User: The target is a type VI secretion protein from Acinetobacter, or perhaps one domain of it: MPISQYVAFLAFFICMTTYASESDDMDHHQKSAQEYLHNYGIAYCLSKAEHYREEAGIAMGGYFQLGQHGIDAQQHVRAYIDRQLEEHLGGYKNSPMQAYLMRCLEISYSEEYREHVADVLDHFKD
The binder is a 72-residue minibinder, starting here: DNYEGDPSREEKLEFLLEIAQNVVKWLVAVGAPAEQLASPVLIKNLRRVFTDEEIAEYIEELKEEHEYLKNQ

The two are predicted to dock like this:
């Protein structure tokens, strides 16, 4: 290999490592706000089930105060949750209950929901 | 990523009232004082629909609800 290719490759690698360092510092603030908005949405999800309505409401109040998000961010997360529940809400063969707890847990761990919360938070900064 | 236009004034009002009630329930549940109802985040959002005079009156109503729930 020509020596010039090695020099260009090393310079490229160094630039990429510097870029990654700046990204980490911003993640600390966004991670905290993202965590509260994420959990607000799951509390909202559970609030649809009569079994969880009261405590889910309490949790929604808490995540609003702790997360300090504007209502636009919360409305968008609620809309996402509503769509997920309309598309996929299962039941049980031998129970009249709808599977809200299982479905809300699936949403909570999904990469799609995590990315949605991050996008909403970024869109409605401040 | 992109959402449709803003919700109507009536939709925002209904949502803000729900938020305020959930905050009252939270503060009661954790044993926090009613003074925390005058939080910056709640007031900022109420200003989207209400005047400052209306907000002050509403906060006093929420403090009464807080006291009622605390004593149940």
Where does it sit?

Reply: It sits mainly on target helices, around Gly57, Ile58, Gly61, Phe64, Ile71, Asp72 and Arg78, plus the loop from Gly67 to Gly70. Binder helix 1 supplies Phe15, Leu16, Ile19, Val23 and Trp26, which pack on this surface, and Glu18, which forms a salt bridge with the target's Arg78. Helix 2 adds Val41, Leu42, Asn45 and Arg48. The structures are computed models, and whether an edit strengthens, weakens or leaves binding alone is likewise a computed judgement, not a measurement.

User: Round 1 combines three loop edits: Tyr3Met, Pro7Gln and Ser39His. What happens?

Reply: Predicted affinity is lower, so the working design stays as it is. Tyr3 packs on the target's His76, but Met3 makes no lasting contact. Pro7 has only a marginal touch on Gln75, and Gln7 loses even that. His39 replaces Ser39's hydrogen bond to the target's Gln65 with packing on Gln65 and Gln68. Losing the aromatic contact at position 3 may contribute, but the three edits can't be separated.

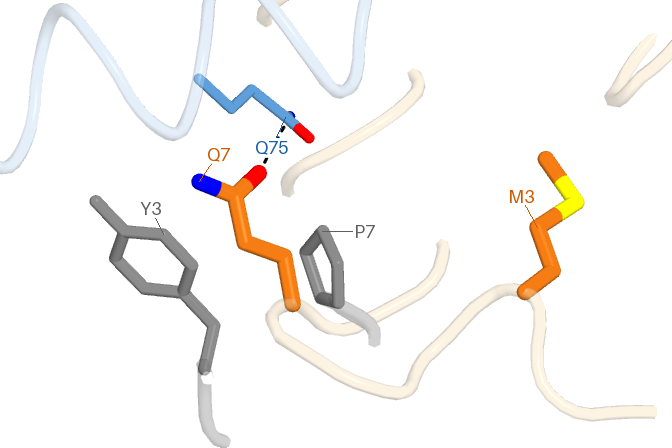
Tyr3Met and Pro7Gln near the target's Gln75, with the old side chains gray, the new ones orange and the target blue. Only one of the repeated predictions is pictured each time, with dashes for its possible hydrogen bonds; only those that persist from model to model count as bonds in the text.

User: Round 2 is Val23Met, in the middle of helix 1. Does a longer greasy side chain suit that spot?

Reply: The edit is predicted to impair binding and is dropped. Val23 packs on the target's Phe64 and Gln65; Met23 keeps only Phe64. Ser39 and Val41 also lose their contacts with Gln65. The longer, more flexible side chain probably fits this spot less well.

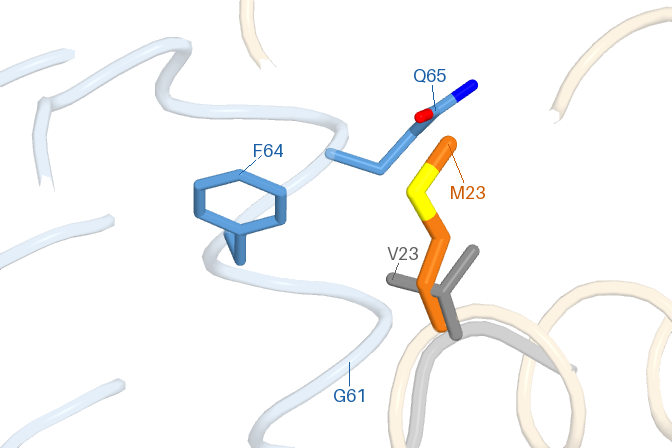
Val23Met beside the target's Gly61, Phe64 and Gln65.

User: Round 3 is Asp1Gly, at the very start of the chain. Does losing that charge matter?

Reply: Predicted affinity is about the same, and the edit isn't kept. Neither Asp1 nor Gly1 has a steady contact with the target, which fits the flat result.

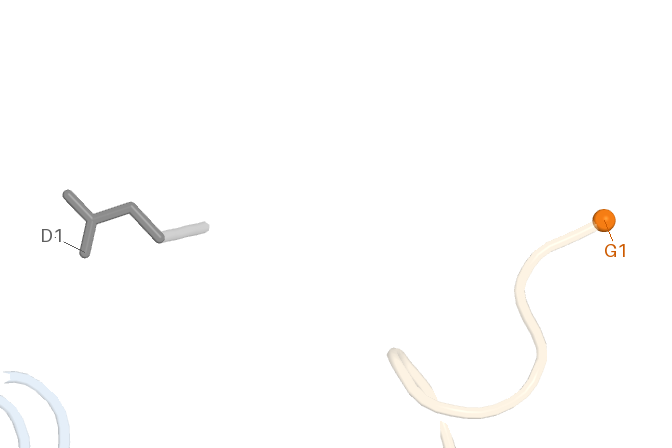
Asp1Gly at the binder's first residue, with no target residue close enough to be drawn.

User: Round 4 turns to helix 2 with Lys44Glu, a reversal of charge. What does Lys44 do beforehand?

Reply: Its side chain hydrogen-bonds to the backbone of the target's Asp126. Glu44 loses that bond, yet binding is predicted to be essentially unchanged, so the bond appears to count for little. Lys44 stays.

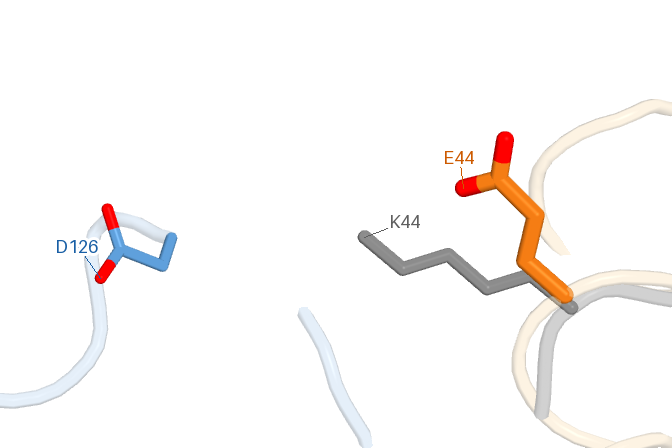
Lys44Glu near the target's Asp126.

User: Round 5 is Phe15Lys, on helix 1. Phe15 packs on the target's Ile71, Gln74, Gln75 and Arg78. Can a lysine replace it?

Reply: Not according to the prediction: affinity comes out lower, and Phe15 is retained. Lys15 keeps only the packing on Arg78, and both side chains are positive, so repulsion is a likely part of the cost. A new hydrogen bond from Gln36's backbone to the target's Gln65 doesn't make up for it.

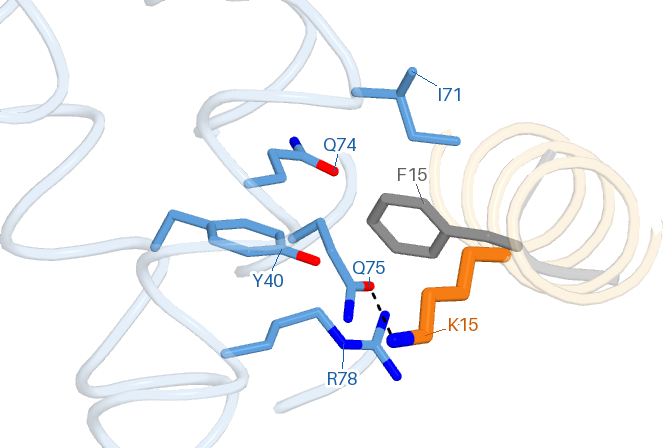
Phe15Lys among the target's Tyr40, Ile71, Gln74, Gln75 and Arg78.

User: Round 6 is Val41Glu, on helix 2. Val41 packs on the target's Phe64, Gln65 and Gln68. How does a charged side chain do there?

Reply: It is predicted to impair binding, so Val41 remains. Glu41 does gain polar contacts: its side chain bonds to the backbone of the target's Gly70, and its own backbone bonds to Gln68. But Val23 and Ser39 lose contacts with Gln65, and Ala29 loses Ile58. Burying a negative charge against Phe64 may also be costly.

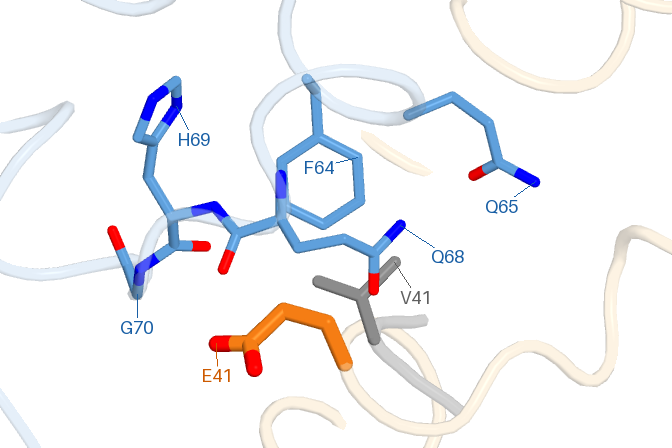
Val41Glu beside the target's Phe64, Gln65, Gln68, His69 and Gly70.

User: Round 7 is Glu11Asp, on helix 1: the same charge on a shorter side chain. Does the length matter?

Reply: Hardly, by this prediction: affinity is about level, and the working design keeps Glu11. That residue only grazes the target's Gln75, and Asp11 doesn't reach it, so there is little to lose.

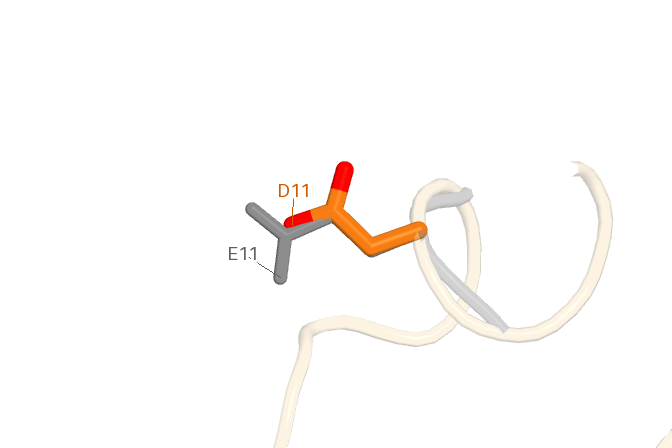
Glu11Asp on helix 1, with no target residue close enough to be drawn.

User: Round 8 returns to the first residue with Asp1Tyr. Can an aromatic find something to hold?

Reply: It does, but predicted affinity barely moves, and Asp1 stays. Tyr1 packs on the target's His116 and hydrogen-bonds to Arg83, where Asp1 has no steady contact. The contacts don't explain why this brings no gain; a flexible chain end may be one reason.

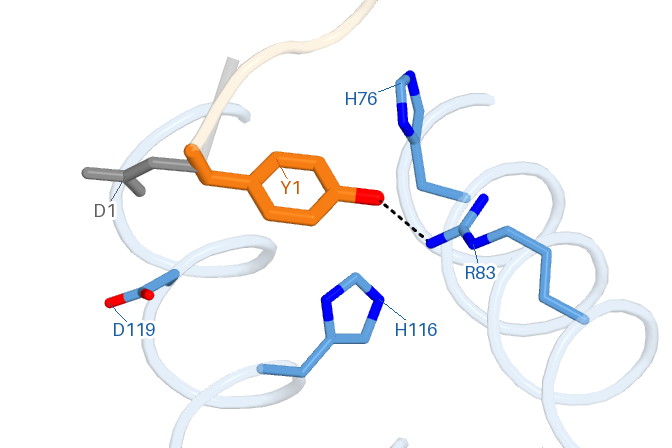
Asp1Tyr near the target's His76, Arg83, His116 and Asp119.

User: Round 9 is Val41Gln, at the position tried as glutamate in round 6. What does a polar but uncharged side chain do?

Reply: Predicted affinity is higher, and Gln41 joins the working design. Its side chain hydrogen-bonds to the backbone of the target's Phe64, Gly67 and His69 while still packing on Phe64 and Gln68. Gln and Glu are similar in size, so the missing charge is a plausible reason for their different results.

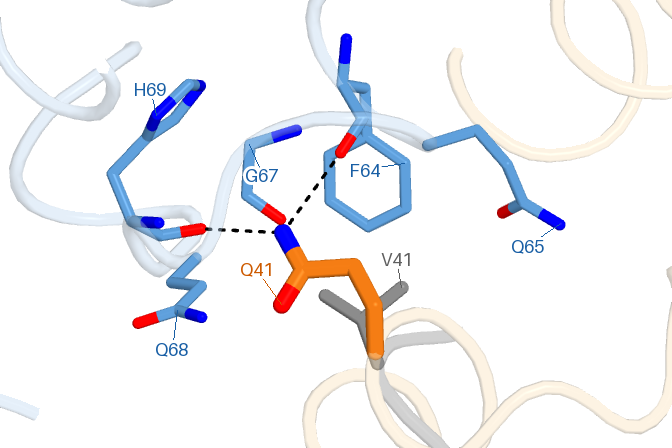
Val41Gln beside the target's Phe64, Gln65, Gly67, Gln68 and His69.

User: With Gln41 in place, round 10 is Ile19Met, on helix 1. Ile19 packs on the target's Phe64 and Ile71. Does methionine hold both?

Reply: No, it keeps Phe64 and loses Ile71. Binding is predicted to weaken, and Ile19 stays. The branched side chain seems to fill this spot better than the flexible one.

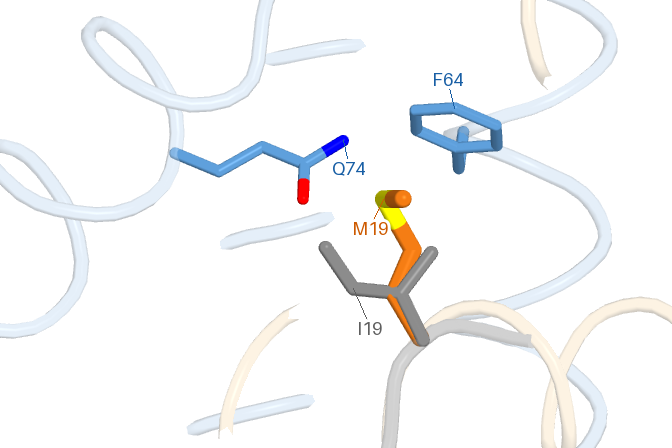
Ile19Met near the target's Phe64 and Gln74.

User: Round 11 makes three edits together: Val23Gln, Ala29Met and Asn45Trp. All three positions touch the target. What comes of it?

Reply: Predicted affinity is far lower, and none of the three is kept. The model no longer places the binder reliably, so there are no new contacts to interpret. What is at stake is clear from the working design: Val23 on Gly61 and Phe64, Ala29 on Ile58, and Asn45 on Phe64 and Ile71, with a side-chain bond to Ile71's backbone. Added bulk at 29 and 45 may clash, but no single edit can be blamed.

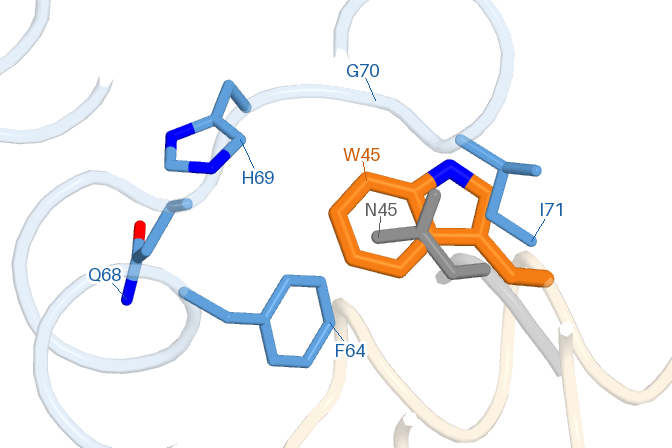
Asn45Trp near the target's Phe64, Gln68, His69, Gly70 and Ile71.

User: Round 12 is Pro7Phe, in the loop before helix 1. Pro7 only just reaches the target's Gln75. What does an aromatic ring do?

Reply: It is predicted to improve binding, and Phe7 is carried forward. The ring packs on Gln75 and His76, probably covering surface that proline leaves open. Elsewhere, Lys12 gains a salt bridge with the target's Asp72 and Asn22 reaches Met60, though Ile19 loses Ile71.

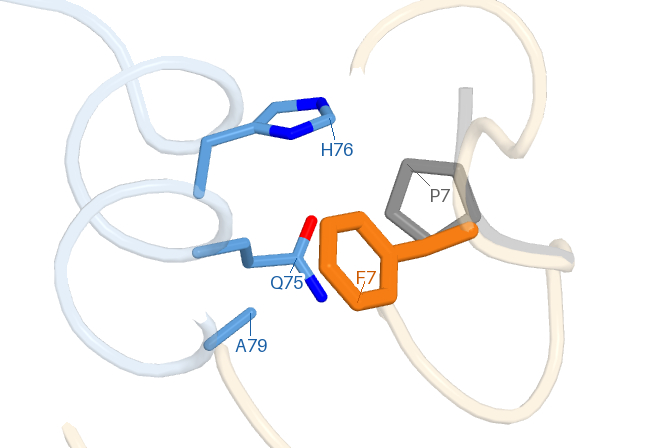
Pro7Phe beside the target's Gln75, His76 and Ala79.

User: Round 13 is Asn22Arg, on helix 1, where Asn22 packs on the target's Gly57 and Met60. Does arginine change that?

Reply: The contacts stay the same, yet predicted affinity is higher, so Arg22 enters the working design. The contacts don't explain the gain; a longer side chain may simply cover more of the same surface.

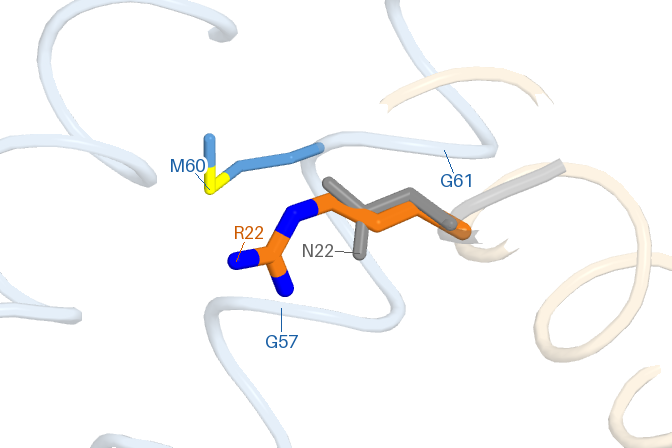
Asn22Arg near the target's Gly57, Met60 and Gly61.

User: Round 14 puts three edits on helix 1: Glu18Arg, Arg22Ser and Trp26Phe. How does the set fare?

Reply: Together they are predicted to impair binding, and all three are left out. Arg18 gives up Glu18's salt bridge and sits near the target's Arg78, a like charge. Ser22 keeps Met60 and bonds to Gly57's backbone. Phe26 still covers Ile58, Gly61 and Gly62 but loses Trp26's packing on Gln65 and Leu66. Charge repulsion and the smaller ring may both contribute, though the shares are unknown.

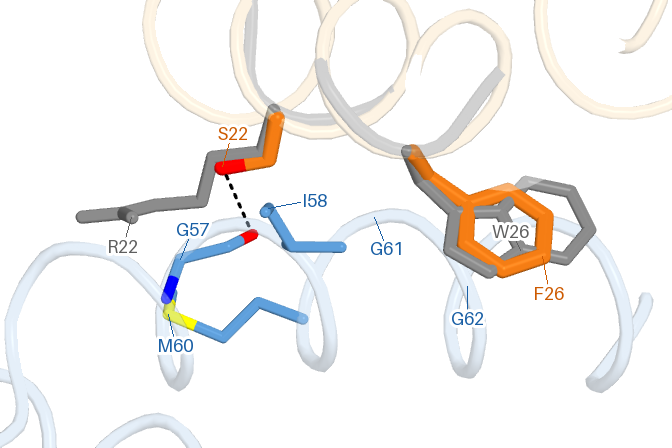
Trp26Phe and Arg22Ser near the target's Gly57, Ile58, Met60, Gly61 and Gly62.

User: Round 15 tries Ile19Met again, now with Gln41, Phe7 and Arg22 present. Does the new setting change the answer?

Reply: No, predicted affinity is lower again, and Ile19 stays. Met19 actually touches more of the target, packing on Tyr40, Met60 and Phe64 where Ile19 has only Phe64. But Leu16 loses Ile71, and Gln41 loses both its packing on Phe64 and its bond to that residue's backbone. The longer side chain may disturb its neighbors.

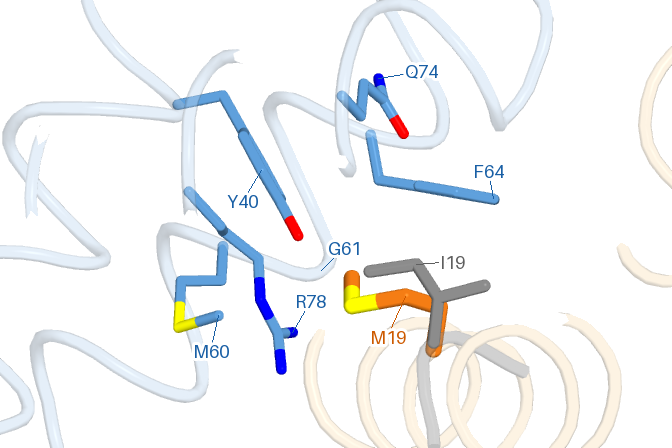
Ile19Met among the target's Tyr40, Met60, Gly61, Phe64, Gln74 and Arg78.

User: Round 16 combines Asp1Asn, Phe15Glu and Val30Ala. Asp1 now lies near the target's Asp119, and Phe15 packs on Tyr40, Ile71, Gln74, Gln75 and Arg78. What changes?

Reply: Predicted affinity is higher, and all three edits are adopted. Asn1 hydrogen-bonds to Asp119, where Asp1 had a like charge nearby. Glu15 forms a salt bridge with Arg78, bonds to Tyr40 and Gln74, and still packs on Ile71 and Gln75. Position 30 has no steady contact before or after. Opposite charges at 15 and 78 probably help, but the edits aren't tested apart.

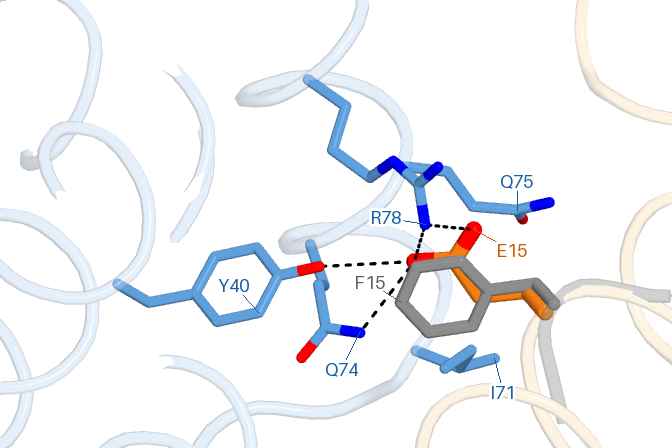
Phe15Glu among the target's Tyr40, Ile71, Gln74, Gln75 and Arg78.

User: Which design is best overall, and how far has it come?

Reply: The round 16 design, with Asn1, Phe7, Glu15, Arg22, Ala30 and Gln41. Its predicted affinity is far higher than the starting design's, though whether it really binds is unknown.
The final sequence: NNYEGDFSREEKLEELLEIAQRVVKWLVAAGAPAEQLASPQLIKNLRRVFTDEEIAEYIEELKEEHEYLKNQ

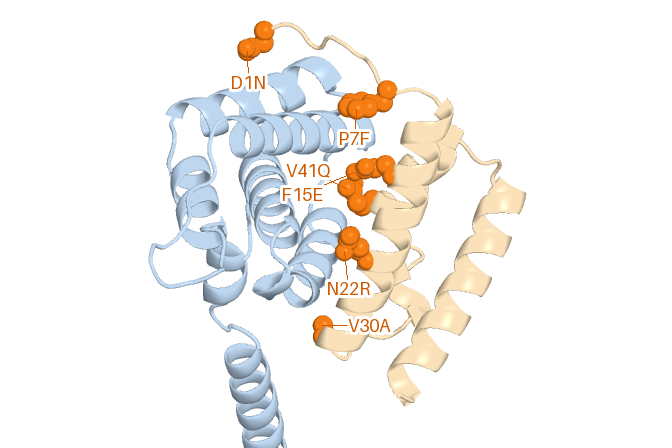
The whole final complex, with the target pale blue, the binder pale orange and the side chains that differ from the start shown as orange spheres.

User: So what does this target want from a binder?

Reply: The predictions favor a compact greasy core on helix 1. Keep Ile19 and Val23 against the target's Phe64: methionine is predicted to be worse at both. Trp26 covers the glycine stretch and Ala29 sits on Ile58; replacing them coincides with losses, but only in combined edits.

Around the core, match charge to the target's Arg78. Lysine at 15 is unfavorable, while glutamate there belongs to a successful set, and Glu18 makes a second salt bridge. Position 41 wants a side chain that is polar but uncharged: glutamine is favored over valine, and glutamate falls below it.

At the edges, an aromatic at 7 helps cover Gln75 and His76, and arginine at 22 is favored for reasons the contacts don't show. Positions 1, 11 and 44 tolerate single changes with little effect. What to avoid is positive charge beside Arg78, negative charge against Phe64, and longer, flexible side chains in the core, even when they add contacts of their own.